Antibody mutations against an ArnR1-like winged helix-turn-helix protein

The target, an ArnR1-like winged helix-turn-helix domain-containing protein from Sulfolobaceae (possibly one domain of it): MPTLNEFEYPIYYLEILKRLNEPKGIRQLEKETGLNYHKIYNALKNLEIDGIVSRRDAGKEKLYYLTEKGYELLRKLRVILIE

The starting antibody Fv: VH: EVQLQQSGAELVKPGASVKISCKASGYTFTDHYMNWVKQSRGKSLEWIGYIYPKTGNTNYNQRFKGKATLTVDKSSSTAYIQLNSLTSEDSAVYYCARQGELGPRDFDYWGQGTSVTVSS VL: DIVMTQTTSSLSASLGDRVTISCRASQDVHKYLNWYQQKPDGTVKLLLYYASYLQSGVPSRFSGSGSGTDYSLTISNLEPEDIATYYCQQAFSNPATFGGGTKLEIK

The predicted pose of the binder on its target:
Amino acid sequence: MPTLNEFEYPIYYLEILKRLNEPKGIRQLEKETGLNYHKIYNALKNLEIDGIVSRRDAGKEKLYYLTEKGYELLRKLRVILIE
Amino acid sequence: EVQLQQSGAELVKPGASVKISCKASGYTFTDHYMNWVKQSRGKSLEWIGYIYPKTGNTNYNQRFKGKATLTVDKSSSTAYIQLNSLTSEDSAVYYCARQGELGPRDFDYWGQGTSVTVSS
Amino acid sequence: DIVMTQTTSSLSASLGDRVTISCRASQDVHKYLNWYQQKPDGTVKLLLYYASYLQSGVPSRFSGSGSGTDYSLTISNLEPEDIATYYCQQAFSNPATFGGGTKLEIK
């Protein structure tokens, strides 16, 4: 899995990915990241296309969660940032 | 070293309230959710809820809404749980547990536990 | 709520043995599954997260596997300090829920 290519997302995507340590909707992500709706919506759309996140229905809202690929990306980004 | 130091054991009467503290050290308090977990004697663990210290955002297990209130004091890096209208069913050990950065809502460091005994 | 079932509530094994503790979820938890060790004195430690990743400071004789609804914890080469109760926990759906625990004793 390429590690450096995963660094091409805008930096604020990391804030969203770090909050997806459990399934969350856009409303909760707004509260926790401080990012606006459009930034979060576009990031999640791009991340879903790339297989980094997925979504599920939870009654009245959709919740986004990290796929295995997304979790592996987050782990690798965390290691690189610590080094 | 990450440490979570909880306040001491409580012996209380039915109908009373208690407030348990969890003082965090060794990390940036506002970067990690703080969770609370109940363990009744000889039983499994029950998740109560979390609070995100940066924002004050809370999320509760429905079973504990109205029973538990989670708060933080950012200046002292301390999390609190208040338990109201205590009954014998609330007798348990209560843990605070930090949520890790890498795991899917993993509780990577735990306090030592606080025993609450509700006696008639 | 997602119910987490650890069918074996207690097991006994010898030093040096390899044991496997099972955990089943009532629905797919997408590897949002963690394992904890609770010592007899009440001390709780995270062992594994996301089904199979080893927490820092945990000996490599602990390993985890599984996907979907079926997960397991394997402890190889049992040592005296492994006397504890082991819990699985899912984090895919609120509320987070724990298995009933598996108490490990060493003879």

Antibody residues carry H: for the heavy chain or L: for the light chain, and target residues have no prefix. Numbering runs sequentially along each chain, not by an antibody scheme. All structures and binding changes here are computed, not measured.

The site spans the target's K18 to E32 region, strand residues R56, Y65 and L66, and T67 with the helix that follows. At the start, the heavy chain makes mostly polar contacts with R19, N21, E22, K24, Q28 and E32, while light-chain aromatic rings rest against residues including Y65, E68 and Y71. Each variant is compared with its parent sequence, the best design up to that point.

1. Q: Is the variant with H:L102I and L:Y32M an improvement over the starting sequence? A: Yes, a predicted improvement. In CDR-H3, H:L102 lies against R78, whereas isoleucine reaches both R75 and R78. In CDR-L1, methionine gives up the tyrosine's hydrogen bond to the L66 backbone, keeps Y65 and adds P23. Packing is lost between L:K31 and E68, L:Y53 and Y71, and L:F92 and P23. A better nonpolar fit may outweigh these losses, though neither mutation can be credited alone. Both enter the parent sequence.

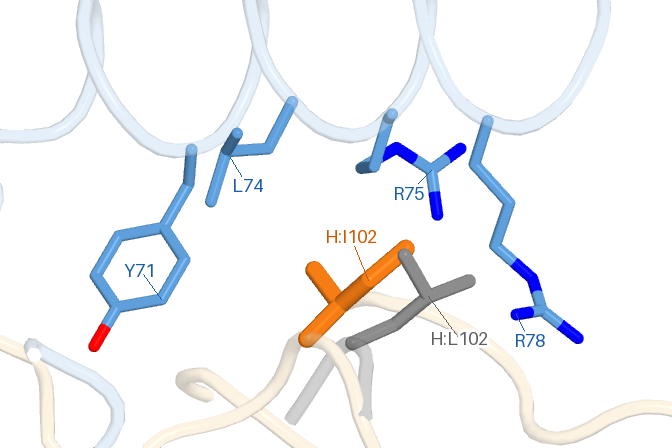
H:L102I beside Y71, L74, R75 and R78, with the old side chain gray, the new one orange and target residues blue. These views use one predicted model apiece and draw its polar contacts as dashes; the discussion ignores those that don't recur across predictions.

2. Q: Could H:Y52E with H:E101D boost affinity for the target? A: No, predicted binding falls sharply. The H:Y52 ring in CDR-H2 rests on R19 and E32, and glutamate instead puts a negative charge near E32. H:K54 also ends up close to the similarly charged R19. Aspartate at H:101 in CDR-H3 keeps the salt bridge to R78, so repulsion is a plausible cause, although the mutations are not separated. Neither is kept.

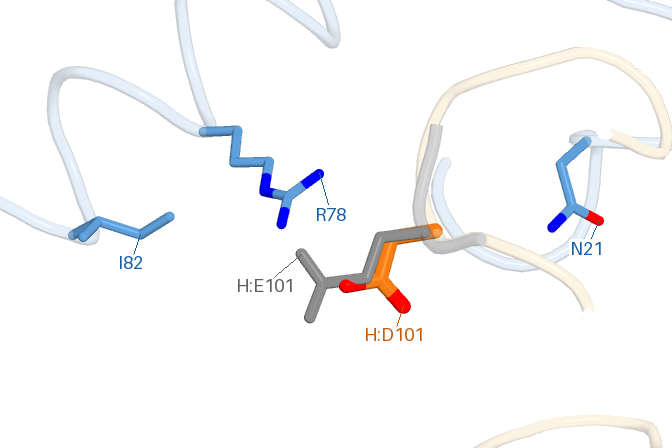
H:E101D with target residues N21, R78 and I82.

3. Q: What is the likely effect of H:Y33F? A: A large predicted loss in binding. H:Y33 in CDR-H1 hydrogen bonds to K24 and E32 and leans on E32. With phenylalanine, the antibody cannot be placed reliably on the target. Only the hydroxyl is removed, which suggests that its ability to both donate and accept hydrogen bonds matters here. Tyrosine stays.

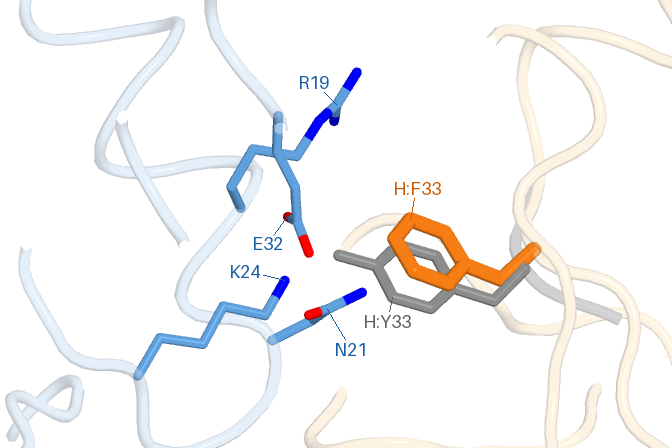
H:Y33F among R19, N21, K24 and E32.

4. Q: Would the variant with H:Y50R and L:F92W bind better or worse than the parent sequence? A: Far worse, by prediction. H:Y50 in CDR-H2 lies against E22 and hydrogen bonds to E22 and Q28. L:F92 in CDR-L3 sits against R56 and Y65, with its backbone bonded to R56. The variant has no dependable modelled arrangement, so contacts cannot show which replacement does the harm. Both are dropped.

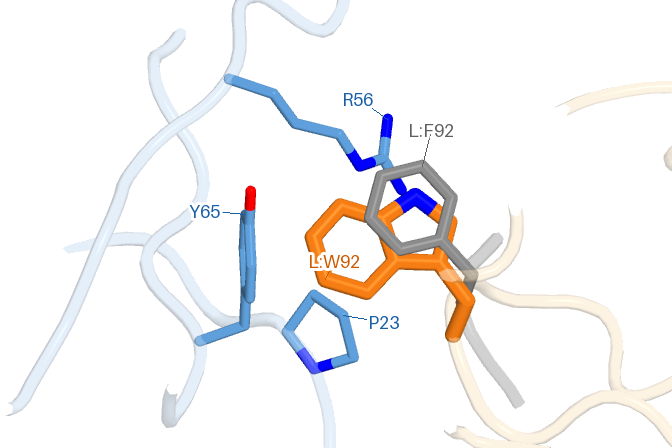
L:F92W overlaid on the parent's pose, near P23, R56 and Y65.

5. Q: Is H:Y50F an improvement over the parent sequence? A: No, it is a large predicted step backward. Phenylalanine retains the ring but lacks the hydroxyl that bonds to E22 and Q28, and no convincing complex emerges. A ring alone seems insufficient on this polar patch. The parent sequence stands.

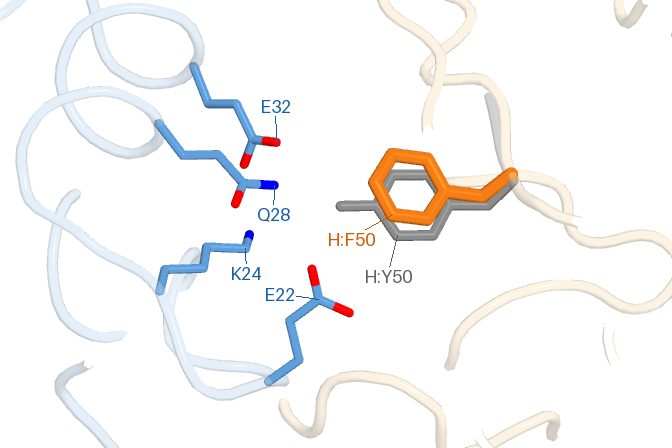
H:Y50F overlaid on the parent's pose, near E22, K24, Q28 and E32.

6. Q: Could H:R105H with L:F92Y strengthen binding? A: No, binding is expected to weaken greatly. H:R105 in CDR-H3 makes a backbone-to-backbone hydrogen bond with N21 and meets E22 through packing and a salt bridge. Histidine is shorter and mostly neutral, while tyrosine adds a hydroxyl to the ring beside R56 and Y65. The variant's placement is uncertain, leaving the cause unresolved. Neither mutation is retained.

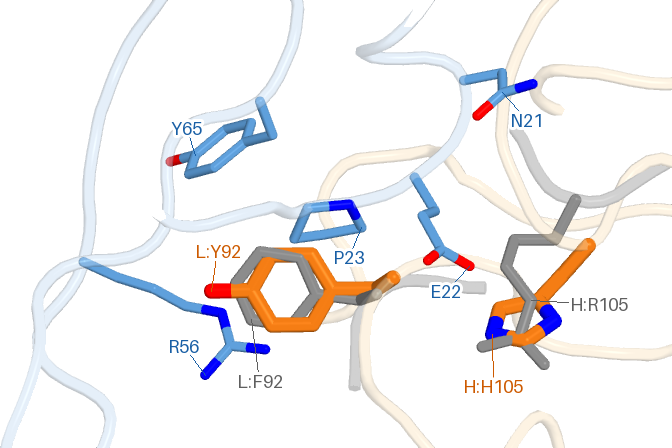
L:F92Y and H:R105H overlaid on the parent's pose, with N21, E22, P23, R56 and Y65.

7. Q: What is the likely effect of H:T55Y? A: No real change in predicted binding. H:T55 in CDR-H2 only grazes K31, and tyrosine settles against E32. The added contact brings no evident benefit, perhaps because it lies at the rim of the interface. The parent sequence keeps threonine.

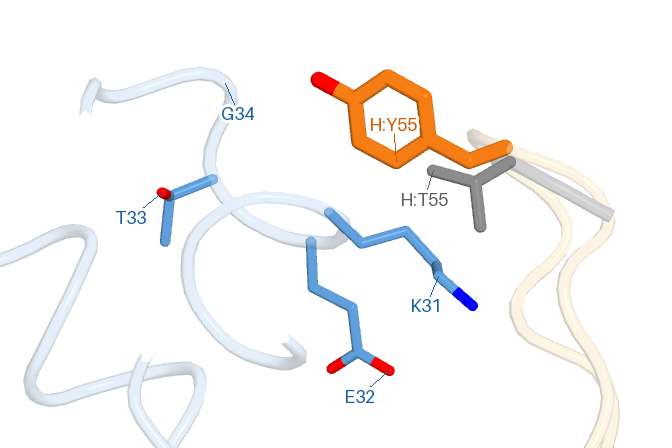
H:T55Y beside K31, E32, T33 and G34.

8. Q: Would the variant with H:N59V and L:F92D bind better or worse than the parent sequence? A: Much worse in the model, with no trustworthy binding geometry. H:N59 in CDR-H2 has only a marginal contact with E22, whereas L:F92 covers R56 and Y65. Aspartate might seem a good partner for R56, but it cannot replace an aromatic surface. That loss may contribute, as may removing a polar group near E22. Both mutations are discarded.

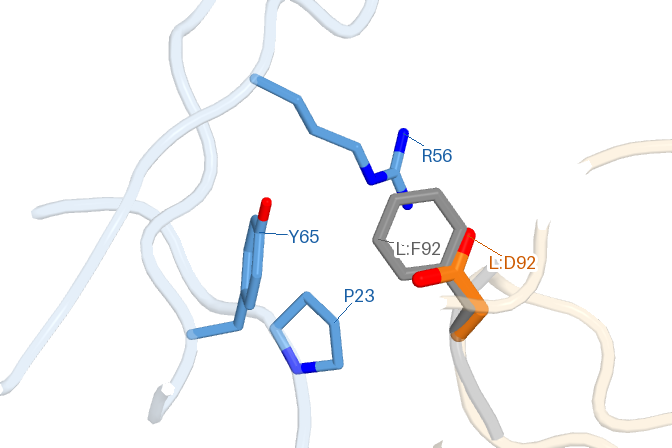
L:F92D overlaid on the parent's pose, beside P23, R56 and Y65.

9. Q: Is H:Y50A with H:P104V an improvement over the parent sequence? A: No, the prediction is a major setback. Alanine removes the ring and hydroxyl that engage E22 and Q28. Valine replaces a proline that rests on Y71 and may stiffen CDR-H3. No reliable complex is found. Given variant 5, losing the tyrosine could be enough, so the proline's role remains open. The parent sequence is unchanged.

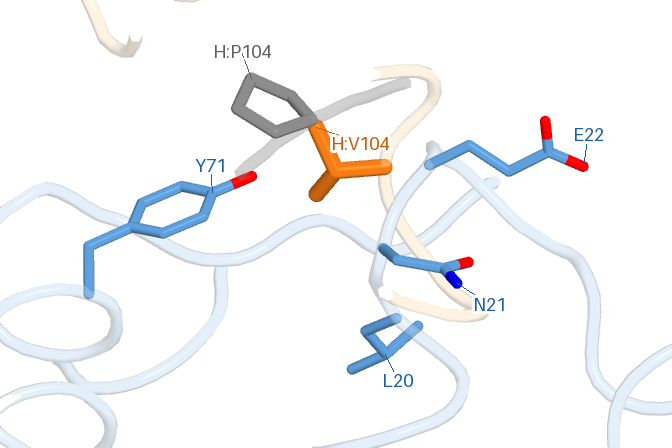
H:P104V overlaid on the parent's pose, with L20, N21, E22 and Y71.

10. Q: Could L:Y49T with L:Y50F boost affinity? A: Yes, predicted binding rises. Framework position L:49 trades a hydrogen bond to R75 for one to Y71. In CDR-L2, L:F50 loses the tyrosine's bond to the E68 backbone but keeps its packing against E68 and Y71 and adds T67. H:Y33 gains packing with K24 and H:I102 with Y71, while L:Y53 gains a hydrogen bond to E68. Together, the smaller side chains may let the helix seat better. Both are carried forward.

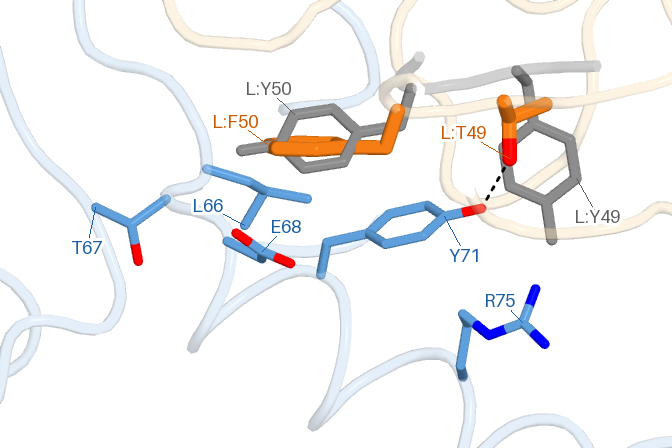
L:Y49T and L:Y50F with L66, T67, E68, Y71 and R75.

11. Q: What is the likely effect of H:E101D with H:G103H? A: A steep loss in computed binding. H:E101 now forms a salt bridge with K18, which the shorter aspartate scarcely reaches. H:G103 only brushes N21 and Y71, while histidine presses against Y71. H:N59 gains a bond to E22 and H:P104 gains packing with N21 and L66. However, H:Q99 loses its bond to the N21 backbone, and the packing of H:Y33 with K24 and H:I102 with Y71 disappears. The lost salt bridge or a reshaped CDR-H3 could be responsible. Neither mutation is kept.

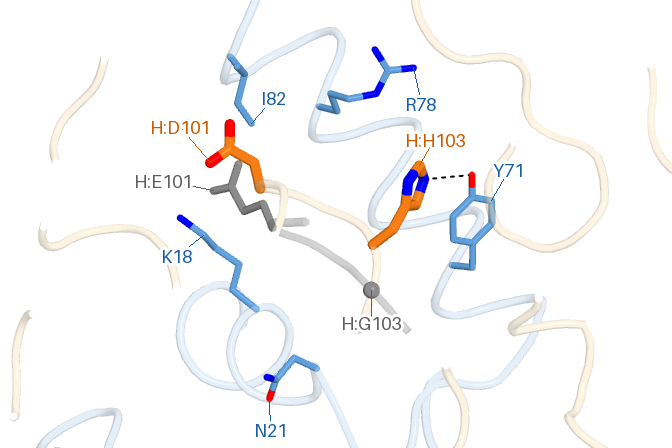
H:E101D and H:G103H with K18, N21, Y71 and R78.

12. Q: Would H:Y52V bind better or worse than the parent sequence? A: It is predicted to bind far worse, and its position on the target is unresolved. Valine is probably too short to span R19 and E32 as the ring does. Since it adds no charge, lost packing may also have mattered in variant 2. Tyrosine remains.

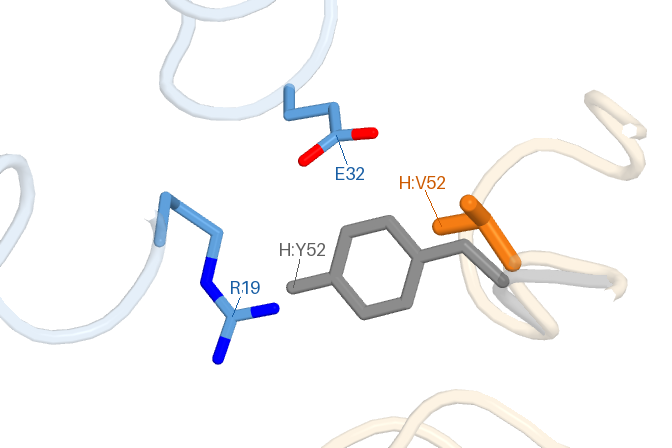
H:Y52V overlaid on the parent's pose, beside R19 and E32.

13. Q: Is H:Y33T with H:I102E an improvement over the parent sequence? A: No, it is a long step backward in the model, which finds no credible fit. Threonine probably cannot reach K24 and E32 as H:Y33 does. Glutamate puts a charge where H:I102 nestles against Y71, L74 and R75. Either could hurt, and variant 3 suggests that the tyrosine's loss might suffice. Both are left behind.

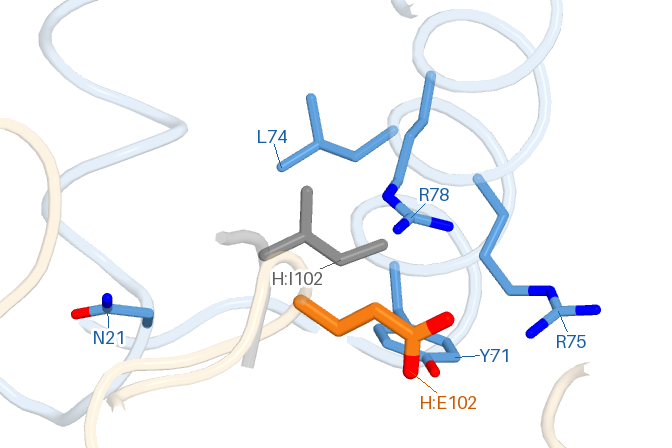
H:I102E overlaid on the parent's pose, near Y71, L74, R75 and R78.

14. Q: Could H:Y50W boost affinity? A: No, predicted binding stays about level. Tryptophan preserves the packing and hydrogen bond with E22, though the Q28 bond goes, as does H:Y33's packing with K24. Set beside variant 5, this suggests that the position needs a ring bearing a hydrogen bond donor, which the indole NH supplies. The parent sequence keeps tyrosine.

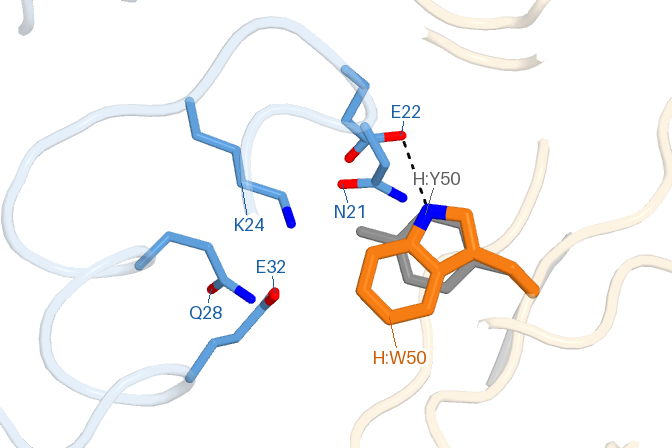
H:Y50W with N21, E22, K24, Q28 and E32.

15. Q: What is the likely effect of H:R105M? A: A predicted gain in binding. Methionine gives up the E22 salt bridge, keeps the N21 backbone bond and E22 packing, and adds packing with N21. H:Y50 also meets N21 but loses its Q28 bond, and H:Y33 loses packing with K24. H:N59 gains a hydrogen bond to E22, and H:Q99 shifts its bond from the backbone of N21 to the side chain. A flexible, uncharged residue may fit this loop better while neighbors satisfy E22. The mutation is kept.

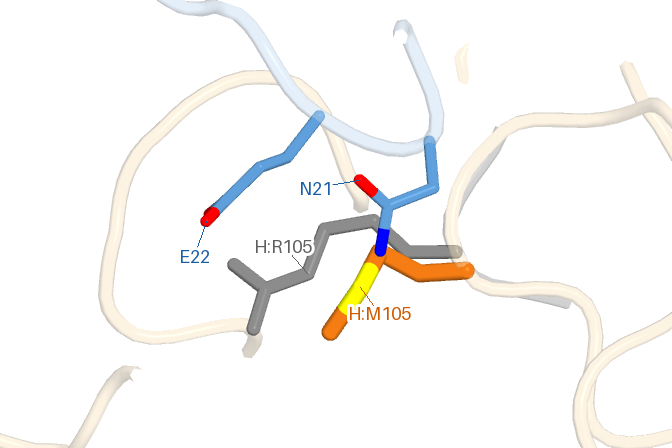
H:R105M beside N21 and E22.

The best design combines H:L102I, H:R105M, L:Y32M, L:Y49T and L:Y50F. It is predicted to bind far better than the start, with a confidently modelled interface.

Its sequence: VH: EVQLQQSGAELVKPGASVKISCKASGYTFTDHYMNWVKQSRGKSLEWIGYIYPKTGNTNYNQRFKGKATLTVDKSSSTAYIQLNSLTSEDSAVYYCARQGEIGPMDFDYWGQGTSVTVSS VL: DIVMTQTTSSLSASLGDRVTISCRASQDVHKMLNWYQQKPDGTVKLLLTFASYLQSGVPSRFSGSGSGTDYSLTISNLEPEDIATYYCQQAFSNPATFGGGTKLEIK

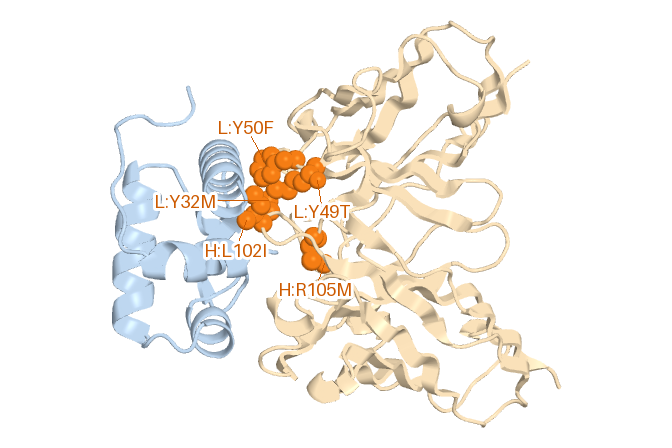
The whole final complex, with the target pale blue, the antibody pale orange and side chains that differ from the start as orange spheres.

Against this target, the predictions favor heavy-chain aromatic residues on the polar R19 to E32 surface: tyrosine at H:33 for K24 and E32, tyrosine or tryptophan at H:50 to bond with E22, and tyrosine at H:52 across R19 and E32. Beside N21 and E22, they prefer methionine to arginine at H:105.

On evidence from paired mutations, they also favor isoleucine at H:102, threonine at L:49 and phenylalanine at L:50 along the Y71 helix, with methionine at L:32 and phenylalanine at L:92 against Y65. Glutamate at H:101, which reaches K18, and glycine at H:103 look safest unchanged. The predictions argue against phenylalanine at H:33 or H:50, a small or acidic residue at H:52, and assuming that an extra contact or salt bridge always helps.